The target was bis(5'-nucleosyl)-tetraphosphatase [asymmetrical], from the DPANN group.

Target sequence: MERSAGMVLFRERNGKREYLLLHYNYKSEYWGLAKGLIEKDESEEDTALRETKEETGLEKIEFVNGFKNKIGYFLKREEKVIYKEVIWFLGKVSDENDGKVSEEHDKLGWFSYEETLKMMKFKKDRSMVVKAEKFLKNK

Starting minibinder sequence: QNSEAIQELGSIIIDLLQEMPDEDASILVEEEGDDDDPGSRIYFVFKDEQALAQALEAVKEAVKEENGGEPDEELDELIEEIIEILKSQ

Co-folded model of the target and the binder:
Amino acid sequence: MERSAGMVLFRERNGKREYLLLHYNYKSEYWGLAKGLIEKDESEEDTALRETKEETGLEKIEFVNGFKNKIGYFLKREEKVIYKEVIWFLGKVSDENDGKVSEEHDKLGWFSYEETLKMMKFKKDRSMVVKAEKFLKNK
Amino acid sequence: QNSEAIQELGSIIIDLLQEMPDEDASILVEEEGDDDDPGSRIYFVFKDEQALAQALEAVKEAVKEENGGEPDEELDELIEEIIEILKSQ
Repeated sequence: MERSAGMVLFRERNGKREYLLLHYNYKSEYWGLAKGLIEKDESEEDTALRETKEETGLEKIEFVNGFKNKIGYFLKREEKVIYKEVIWFLGKVSDENDGKVSEEHDKLGWFSYEETLKMMKFKKDRSMVVKAEKFLKNK
Repeated sequence: QNSEAIQELGSIIIDLLQEMPDEDASILVEEEGDDDDPGSRIYFVFKDEQALAQALEAVKEAVKEENGGEPDEELDELIEEIIEILKSQ
């Protein structure tokens, strides 16, 4: 079994909420959320922050209390079937810059809620953004 | 560790679905990840709720047969997790 953690990242600019997406371009191209494998002796929260910083260069990230969701799915890796879990947090970004992707040739961008949902490849990952928007509207 | 047990059952589900008519159930894969986290997500696609229910019953029977038909609270919890996974596809 494999475990990852990541964050739905949002910011408020000019009265509008925007979500951060990363462009993955390894064996296929798609827009998705920042996440990474939980390392030995690392908490889920520390993993999510570390991966976010590594992938986006953003530094001023604040967890939104009460948002913690888990998704799970089967993953084919080489010729093996594994079960993967991803723990999702919600983070408010207050950096004034847009961030910068790592050297791994990914792009990043900030998009409206509707644009984000249209661009994202994976249904379960999109559901995290849907949950995030609903959570933020009820605050 | 329910996650390891779920992983073993993933292979069982794939085998069971491959024996169903293609029109009732199918398996899709979509590539994801990067150098550090490569793989392909597996989706179990069902024609309708009846095909899903058929698949769930087959999985429950296969799981119980593997366990010798013996009642087991941990096994029941695992079956419920599998049901949630299949319904969320």

Every structure and outcome here was predicted by computer, and none came from an assay.

## Mutant 1: R41T

We began on the binder's second strand, where R41 lay against target Y73 and F122 and formed a salt bridge with D125. After R41T, the binder was predicted to bind about as before, so the starting design remained our reference. T41 kept no stable contact, but the binder also sat differently, so we could not call the arginine dispensable.

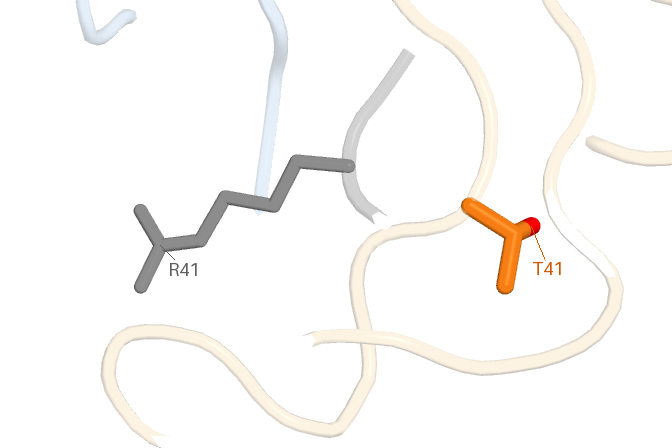
R41T, with the old binder overlaid on the new pose, the old side chain gray, the new one orange, and no target residues (blue in other close-ups) near enough to draw. These views use one predicted model apiece and draw its polar contacts as dashes; some don't hold up in repeat predictions, and the text doesn't count them.

## Mutant 2: I6E

Binder I6, in the first helix, rested on target F74 and Y83. The I6E substitution reduced predicted affinity. The mutant could not be placed with confidence, perhaps because a charge was costly to bury against aromatic rings.

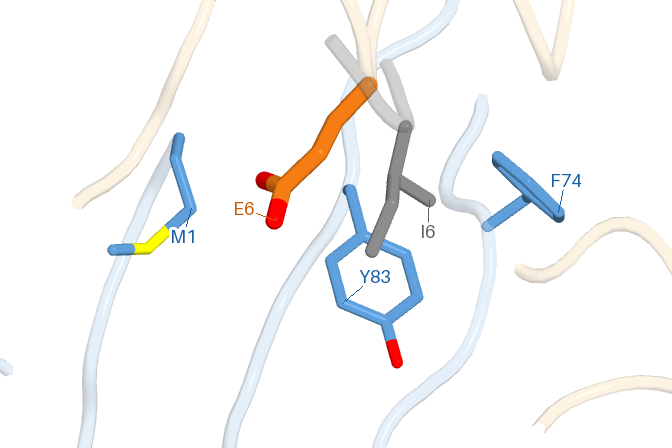
I6E overlaid on the earlier pose, with target M1, F74 and Y83.

## Mutant 3: R41I

Next, isoleucine replaced the binder arginine that touched target Y73, F122 and D125. Binding-wise, the R41I variant was predicted to be severely impaired. No reliable pose emerged. Losing the salt bridge may have contributed, but threonine had lost it too, so the contacts left the difference unexplained.

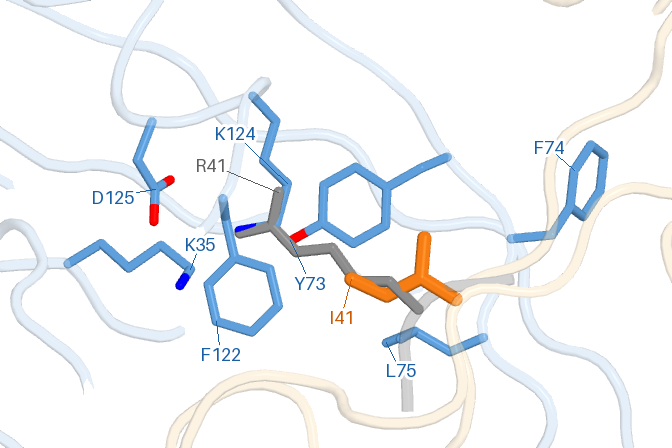
R41I, with target K35, Y73, F122 and D125.

## Mutant 4: S40E

Binder S40, on the second strand, hydrogen-bonded to target K76, backbone to backbone. For S40E against this target, the prediction was strongly favorable, and it became the reference.

E40 kept that bond, while binder Q7 and I85 gained hydrogen bonds to target V81 and K124, respectively, and a few other contacts disappeared. A negative charge may have suited the neighboring target lysine, although no salt bridge appeared.

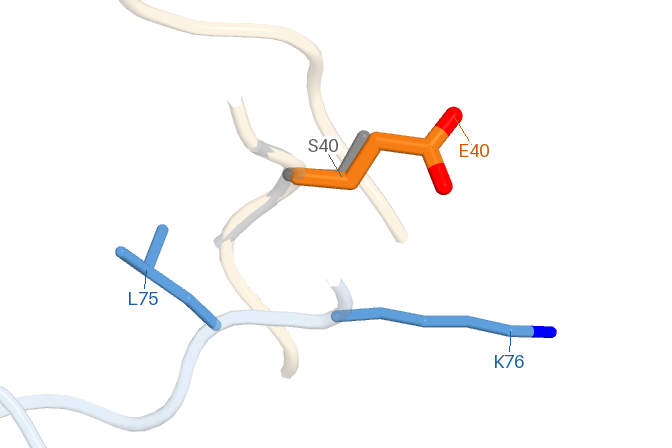
S40E, with target L75 and K76.

## Mutant 5: G10Y/I85Q

Binder G10, in the first helix, grazed target F74. Binder I85, in the third, leaned on target F74 and Y83 and bonded through its backbone to K124. The computed verdict on G10Y/I85Q was a large loss.

Y10 reached target F74 and V81, while Q85 left F74 for I71 and G72, keeping Y83. Either added bulk or a lost hydrophobic contact could have been responsible.

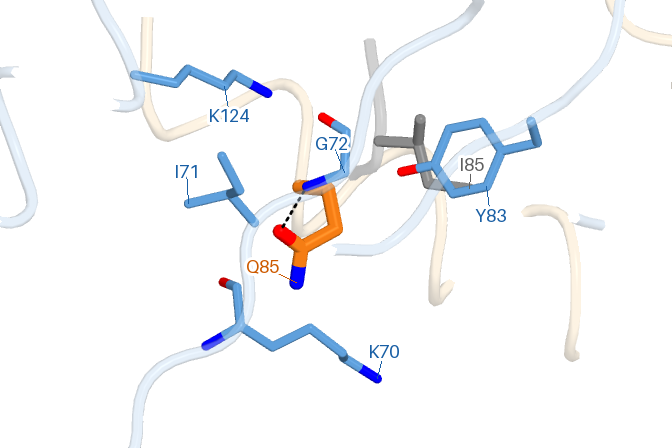
I85Q, with the old binder overlaid on the new pose, beside target I71, G72 and Y83.

## Mutant 6: I85A

Here binder I85 changed alone, in its seat on target F74 and Y83. After I85A, the binder was expected to bind far more loosely. Alanine touched only F74, suggesting that this position needed enough hydrophobic bulk to span both rings.

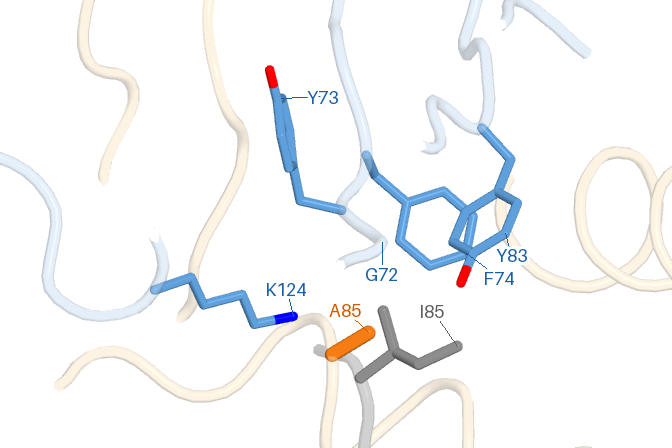
I85A, with target F74, Y83 and K124.

## Mutant 7: E31Y

On the binder's first strand, E31 touched target K27 and made a backbone hydrogen bond to K121. The E31Y substitution sharply reduced predicted affinity. The binder shifted, and Y31 found no lasting partner. An acid probably suited these lysine surroundings better than a bulky ring.

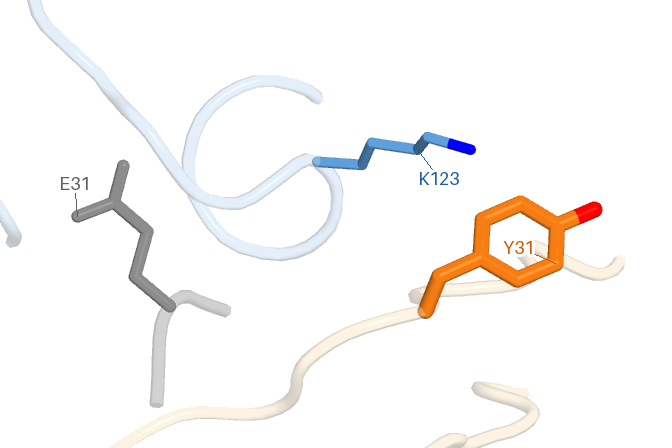
E31Y, with the old binder overlaid on the new pose, beside target K123.

## Mutant 8: E30Y

Next door, binder E30 lay against target F122. Binding-wise, the E30Y variant was modelled as greatly impaired. The pose changed, and tyrosine merely brushed target K123 instead of pairing with the phenylalanine. Losing a negative charge near target lysines may again have mattered.

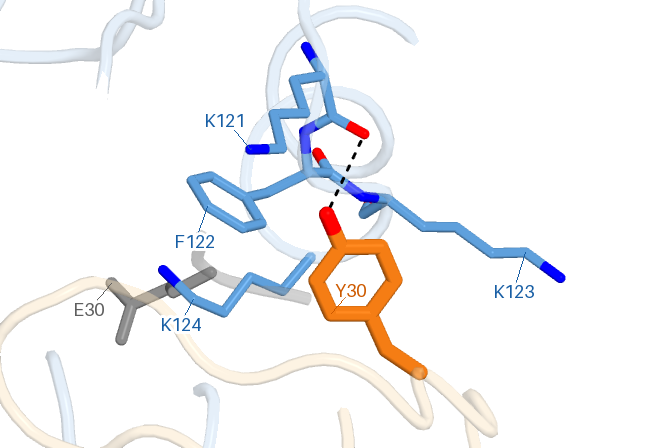
E30Y, with the old binder overlaid on the new pose, beside target K121, F122, K123 and K124.

## Mutant 9: S3A

Binder S3, early in the first helix, touched target M1 and Y83 and hydrogen-bonded to target E85. S3A had essentially no predicted effect and was not kept. Alanine retained only the Y83 contact, so the hydrogen bond apparently contributed little.

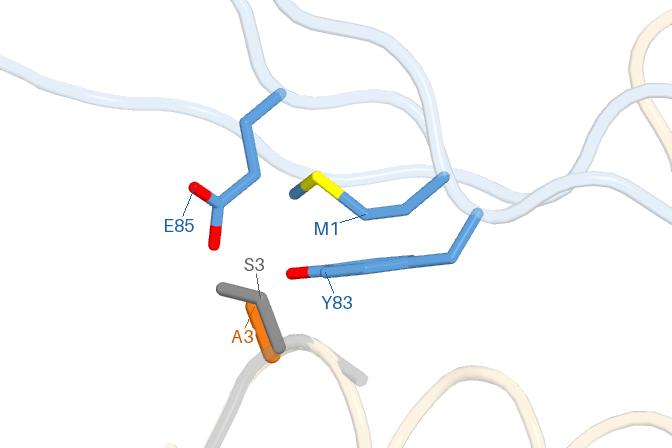
S3A, with target M1, Y83 and E85.

## Mutant 10: R41E

This mutation reversed the charge of binder R41, which paired with target D125 and rested on Y73 and F122. The computed verdict on R41E was a heavy loss. The binder had no dependable placement. Repulsion from D125 was plausible, though uncharged isoleucine had also fared badly, and only threonine, in another pose, had been tolerated.

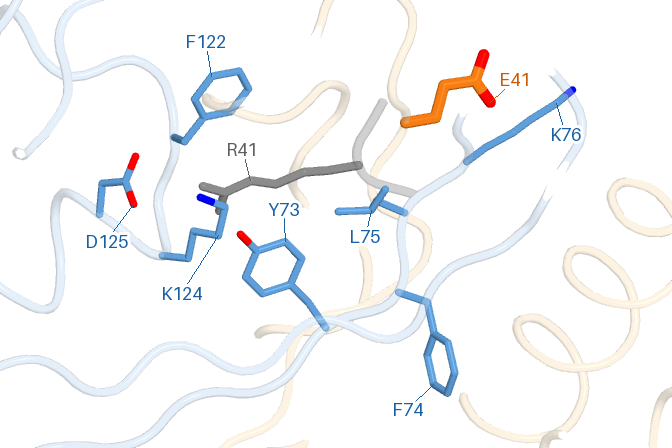
R41E, with target Y73, F122 and D125.

## Mutant 11: I85M

We returned to binder I85 and its partners, target F74 and Y83. After I85M, the binder was expected to bind much as before, and the reference stood. Methionine touched both rings, which neither alanine nor glutamine had managed, supporting the need for a sizeable hydrophobic side chain.

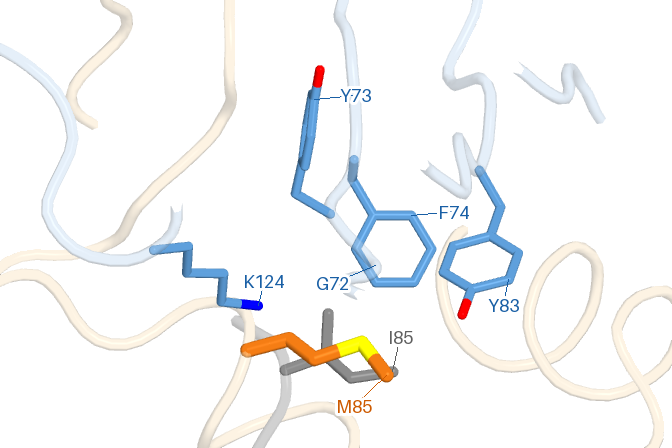
I85M, with target F74, Y83 and K124.

## Mutant 12: D37G/Q89N

In the loop between the binder's strands, D37 formed salt bridges with target K35, R77 and K84 but sat near acidic E2. The binder's terminal Q89 skimmed target K123. The D37G/Q89N substitutions enhanced predicted affinity and joined S40E in the reference.

G37 hydrogen-bonded through its backbone to target R77, while N89 touched target F122 and bonded to the K123 backbone. Binder E32 picked up a salt bridge with target K35. Glycine may have let the crowded acidic loop settle better, but neither mutation was tested alone.

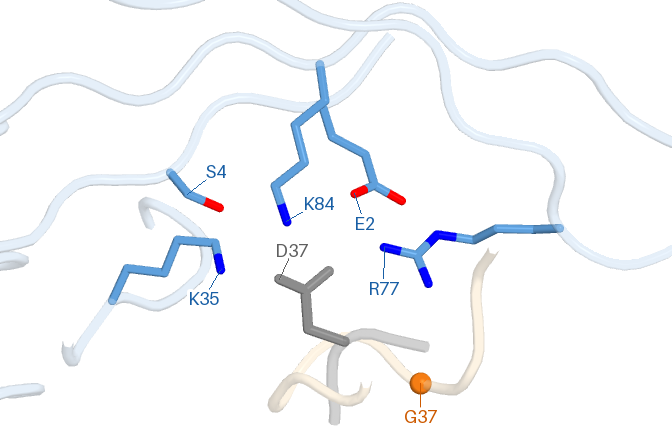
D37G, with target E2, K35, R77 and K84.

## Mutant 13: I83V

Binder I83, in the third helix, had no consistent contact with the target. Binding-wise, the I83V variant was predicted to be about unchanged, and it was set aside. Valine made no stable contact either, which probably explained the tolerance despite some reshuffling elsewhere.

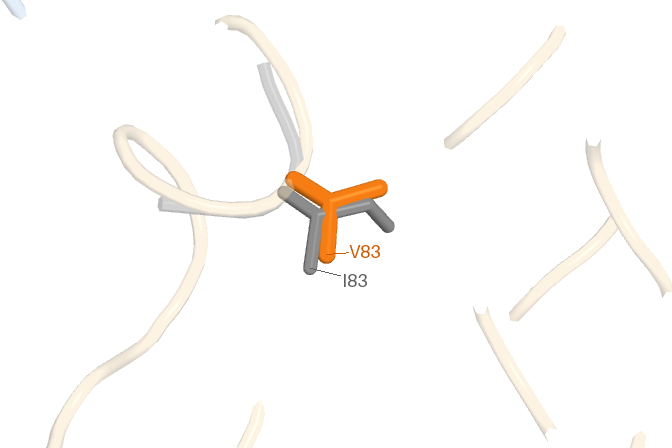
I83V, with no target residue near enough to draw.

## Mutant 14: E32R/D36N

Binder E32, on the first strand, paired with target K35, hydrogen-bonded to Y73 and touched F122. In the binder's loop, D36 lay against target L37, near E2. For E32R/D36N against this target, the prediction was unfavorable.

R32 abandoned its partners for target Y26, while N36 gained hydrogen bonds to target E2 and R77. The losses at position 32 may have outweighed those gains, though the effects could not be separated.

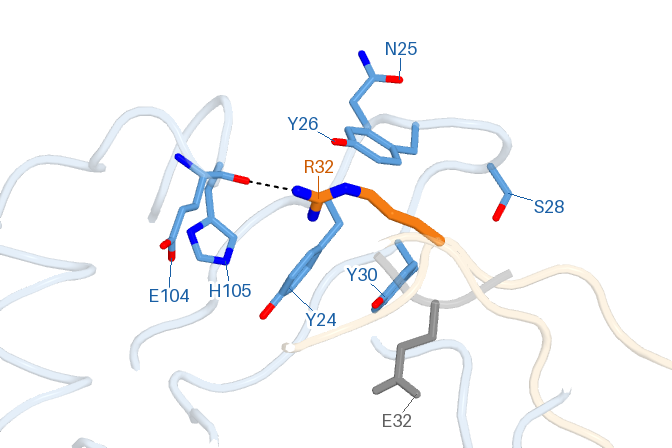
E32R, with target Y24, Y26, S28 and Y30.

## Mutant 15: I14M/G37A

Binder I14, in the first helix, touched target F74, and the backbone of binder G37 bonded to target R77. The computed verdict on I14M/G37A was a loss.

M14 moved to target V81, binder L86 also lost target F74, and A37 kept the backbone bond. Poorer coverage of F74 or a less flexible loop could have explained it.

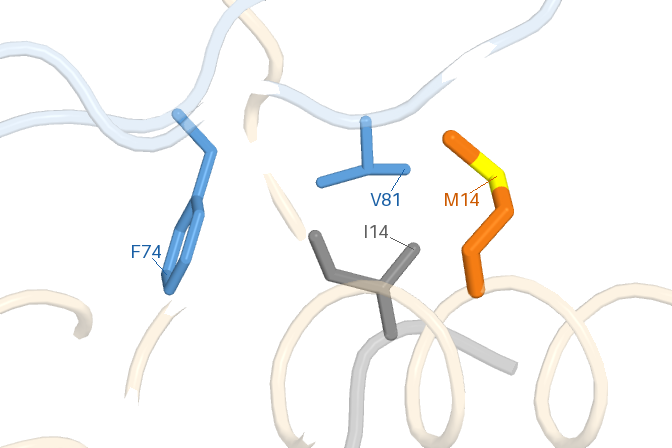
I14M, with target F74 and V81.

## Mutant 16: S11Q

Binder S11, in the first helix, only just reached target V81. After S11Q, the binder was predicted to bind about as well as the reference, which stayed in place. Glutamine made fuller contact with V81, apparently to little benefit.

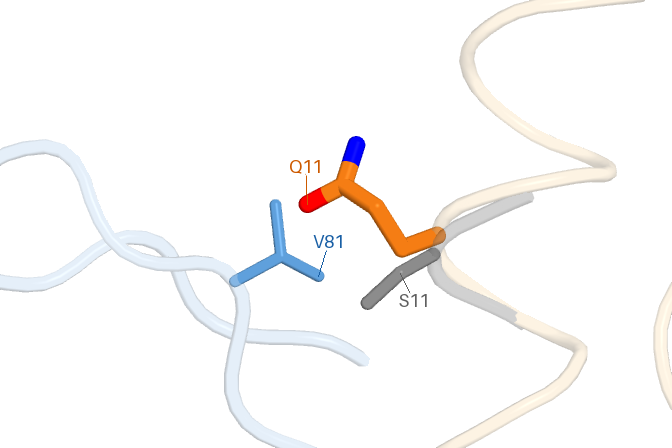
S11Q, with target V81.

## Mutant 17: I6A/E32K

Binder I6 sat on target F74 and Y83, while binder E32 engaged target K35, Y73 and F122. The I6A/E32K substitutions greatly reduced predicted affinity.

A6 lost F74, and K32 touched target Y30 with its positive charge near K35. Both changes plausibly hurt, in line with earlier mutants at these positions, but their shares were unknown.

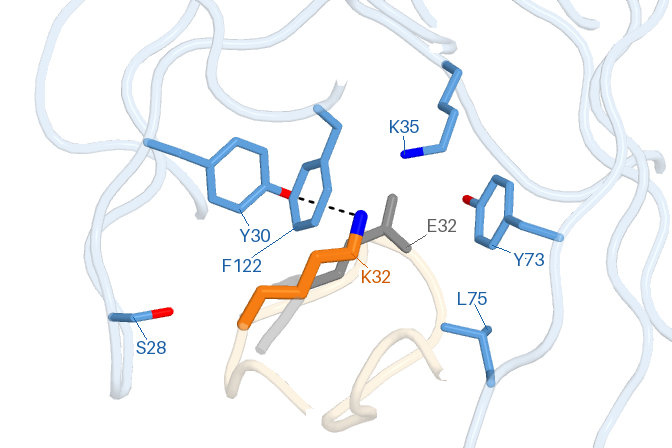
E32K, with target Y30, K35, Y73 and F122.

## Mutant 18: G33F/S88E

In the binder's loop, G33 made a backbone hydrogen bond to target Y30, and in its tail, S88 lightly touched target K123 and K124. Binding-wise, G33F/S88E was modelled as essentially unchanged and was not adopted.

F33 kept the bond and added target Y24 and Y26, while E88 met both lysines and formed a salt bridge with K123. The contacts did not explain why these additions brought no gain.

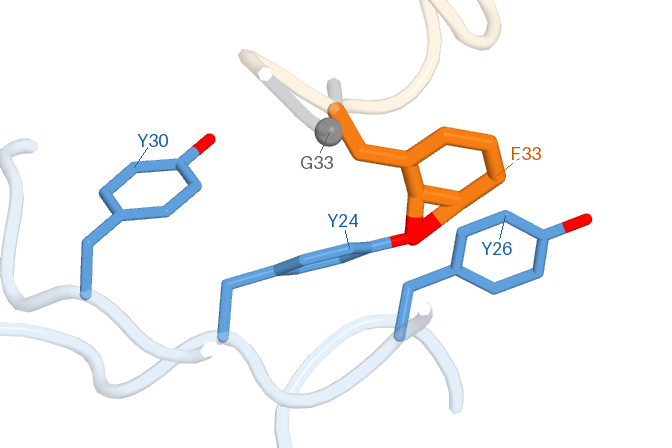
G33F, with target Y24, Y26 and Y30.

## Mutant 19: S3A

S3A came up again on the updated reference, where binder S3 still touched target M1 and Y83 and bonded to E85. The prediction was no appreciable effect, and serine stayed. Alanine kept both M1 and Y83 this time, and the hydrogen bond again seemed expendable.

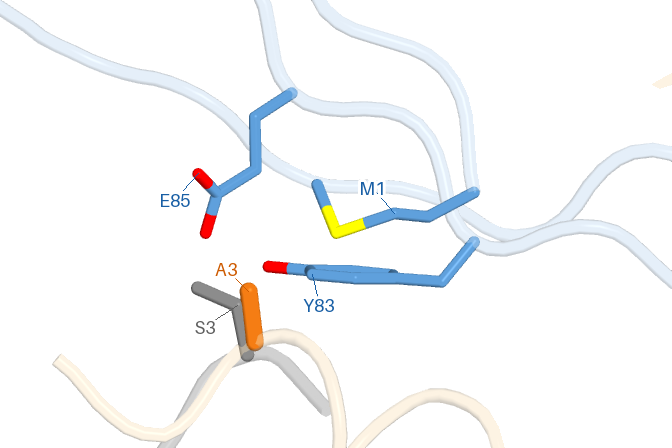
S3A, with target M1, Y83 and E85.

## What the predictions favored

The best design was S40E/D37G/Q89N, predicted to bind far better than the start, with a confidently modelled interface.

Its sequence: QNSEAIQELGSIIIDLLQEMPDEDASILVEEEGDDDGPGERIYFVFKDEQALAQALEAVKEAVKEENGGEPDEELDELIEEIIEILKSN

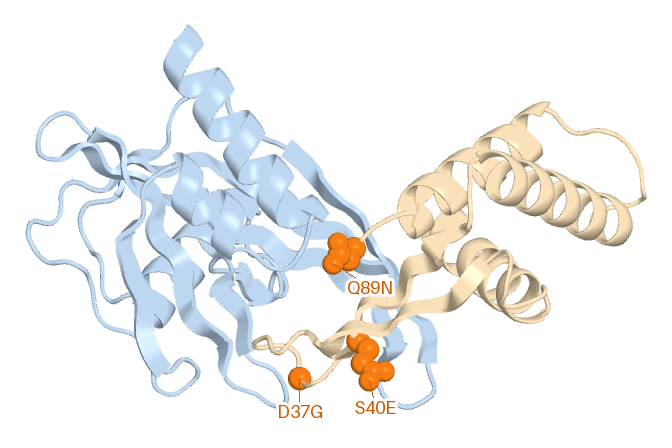
The final complex, with the target pale blue, the binder pale orange, and the S40E, D37G and Q89N mutations as orange spheres.

So what did this target want? The predictions favored hydrophobic cover over target F74 and Y83, notably isoleucine at binder position 6 and isoleucine or methionine at 85, with binder I14, I82 and L86 also on F74. Alongside, binder E40 and I42 paired their backbones with target K76 and F74, and glutamate at 40 was the only gain traced to a single mutation.

On the binder, they also favored glutamates at 30 to 32, arginine at 41 in this pose, and glycine at 37 together with asparagine at 89. Positions 3, 11 and 83 tolerated the mutations tried, as did 33 and 88 jointly.

They argued against an acid at binder position 6, a small side chain at 85, tyrosine at 30 or 31, and isoleucine or glutamate at 41. Less certainly, since the evidence came from paired mutations, they disfavored a polar side chain at 85 and a positive charge at 32.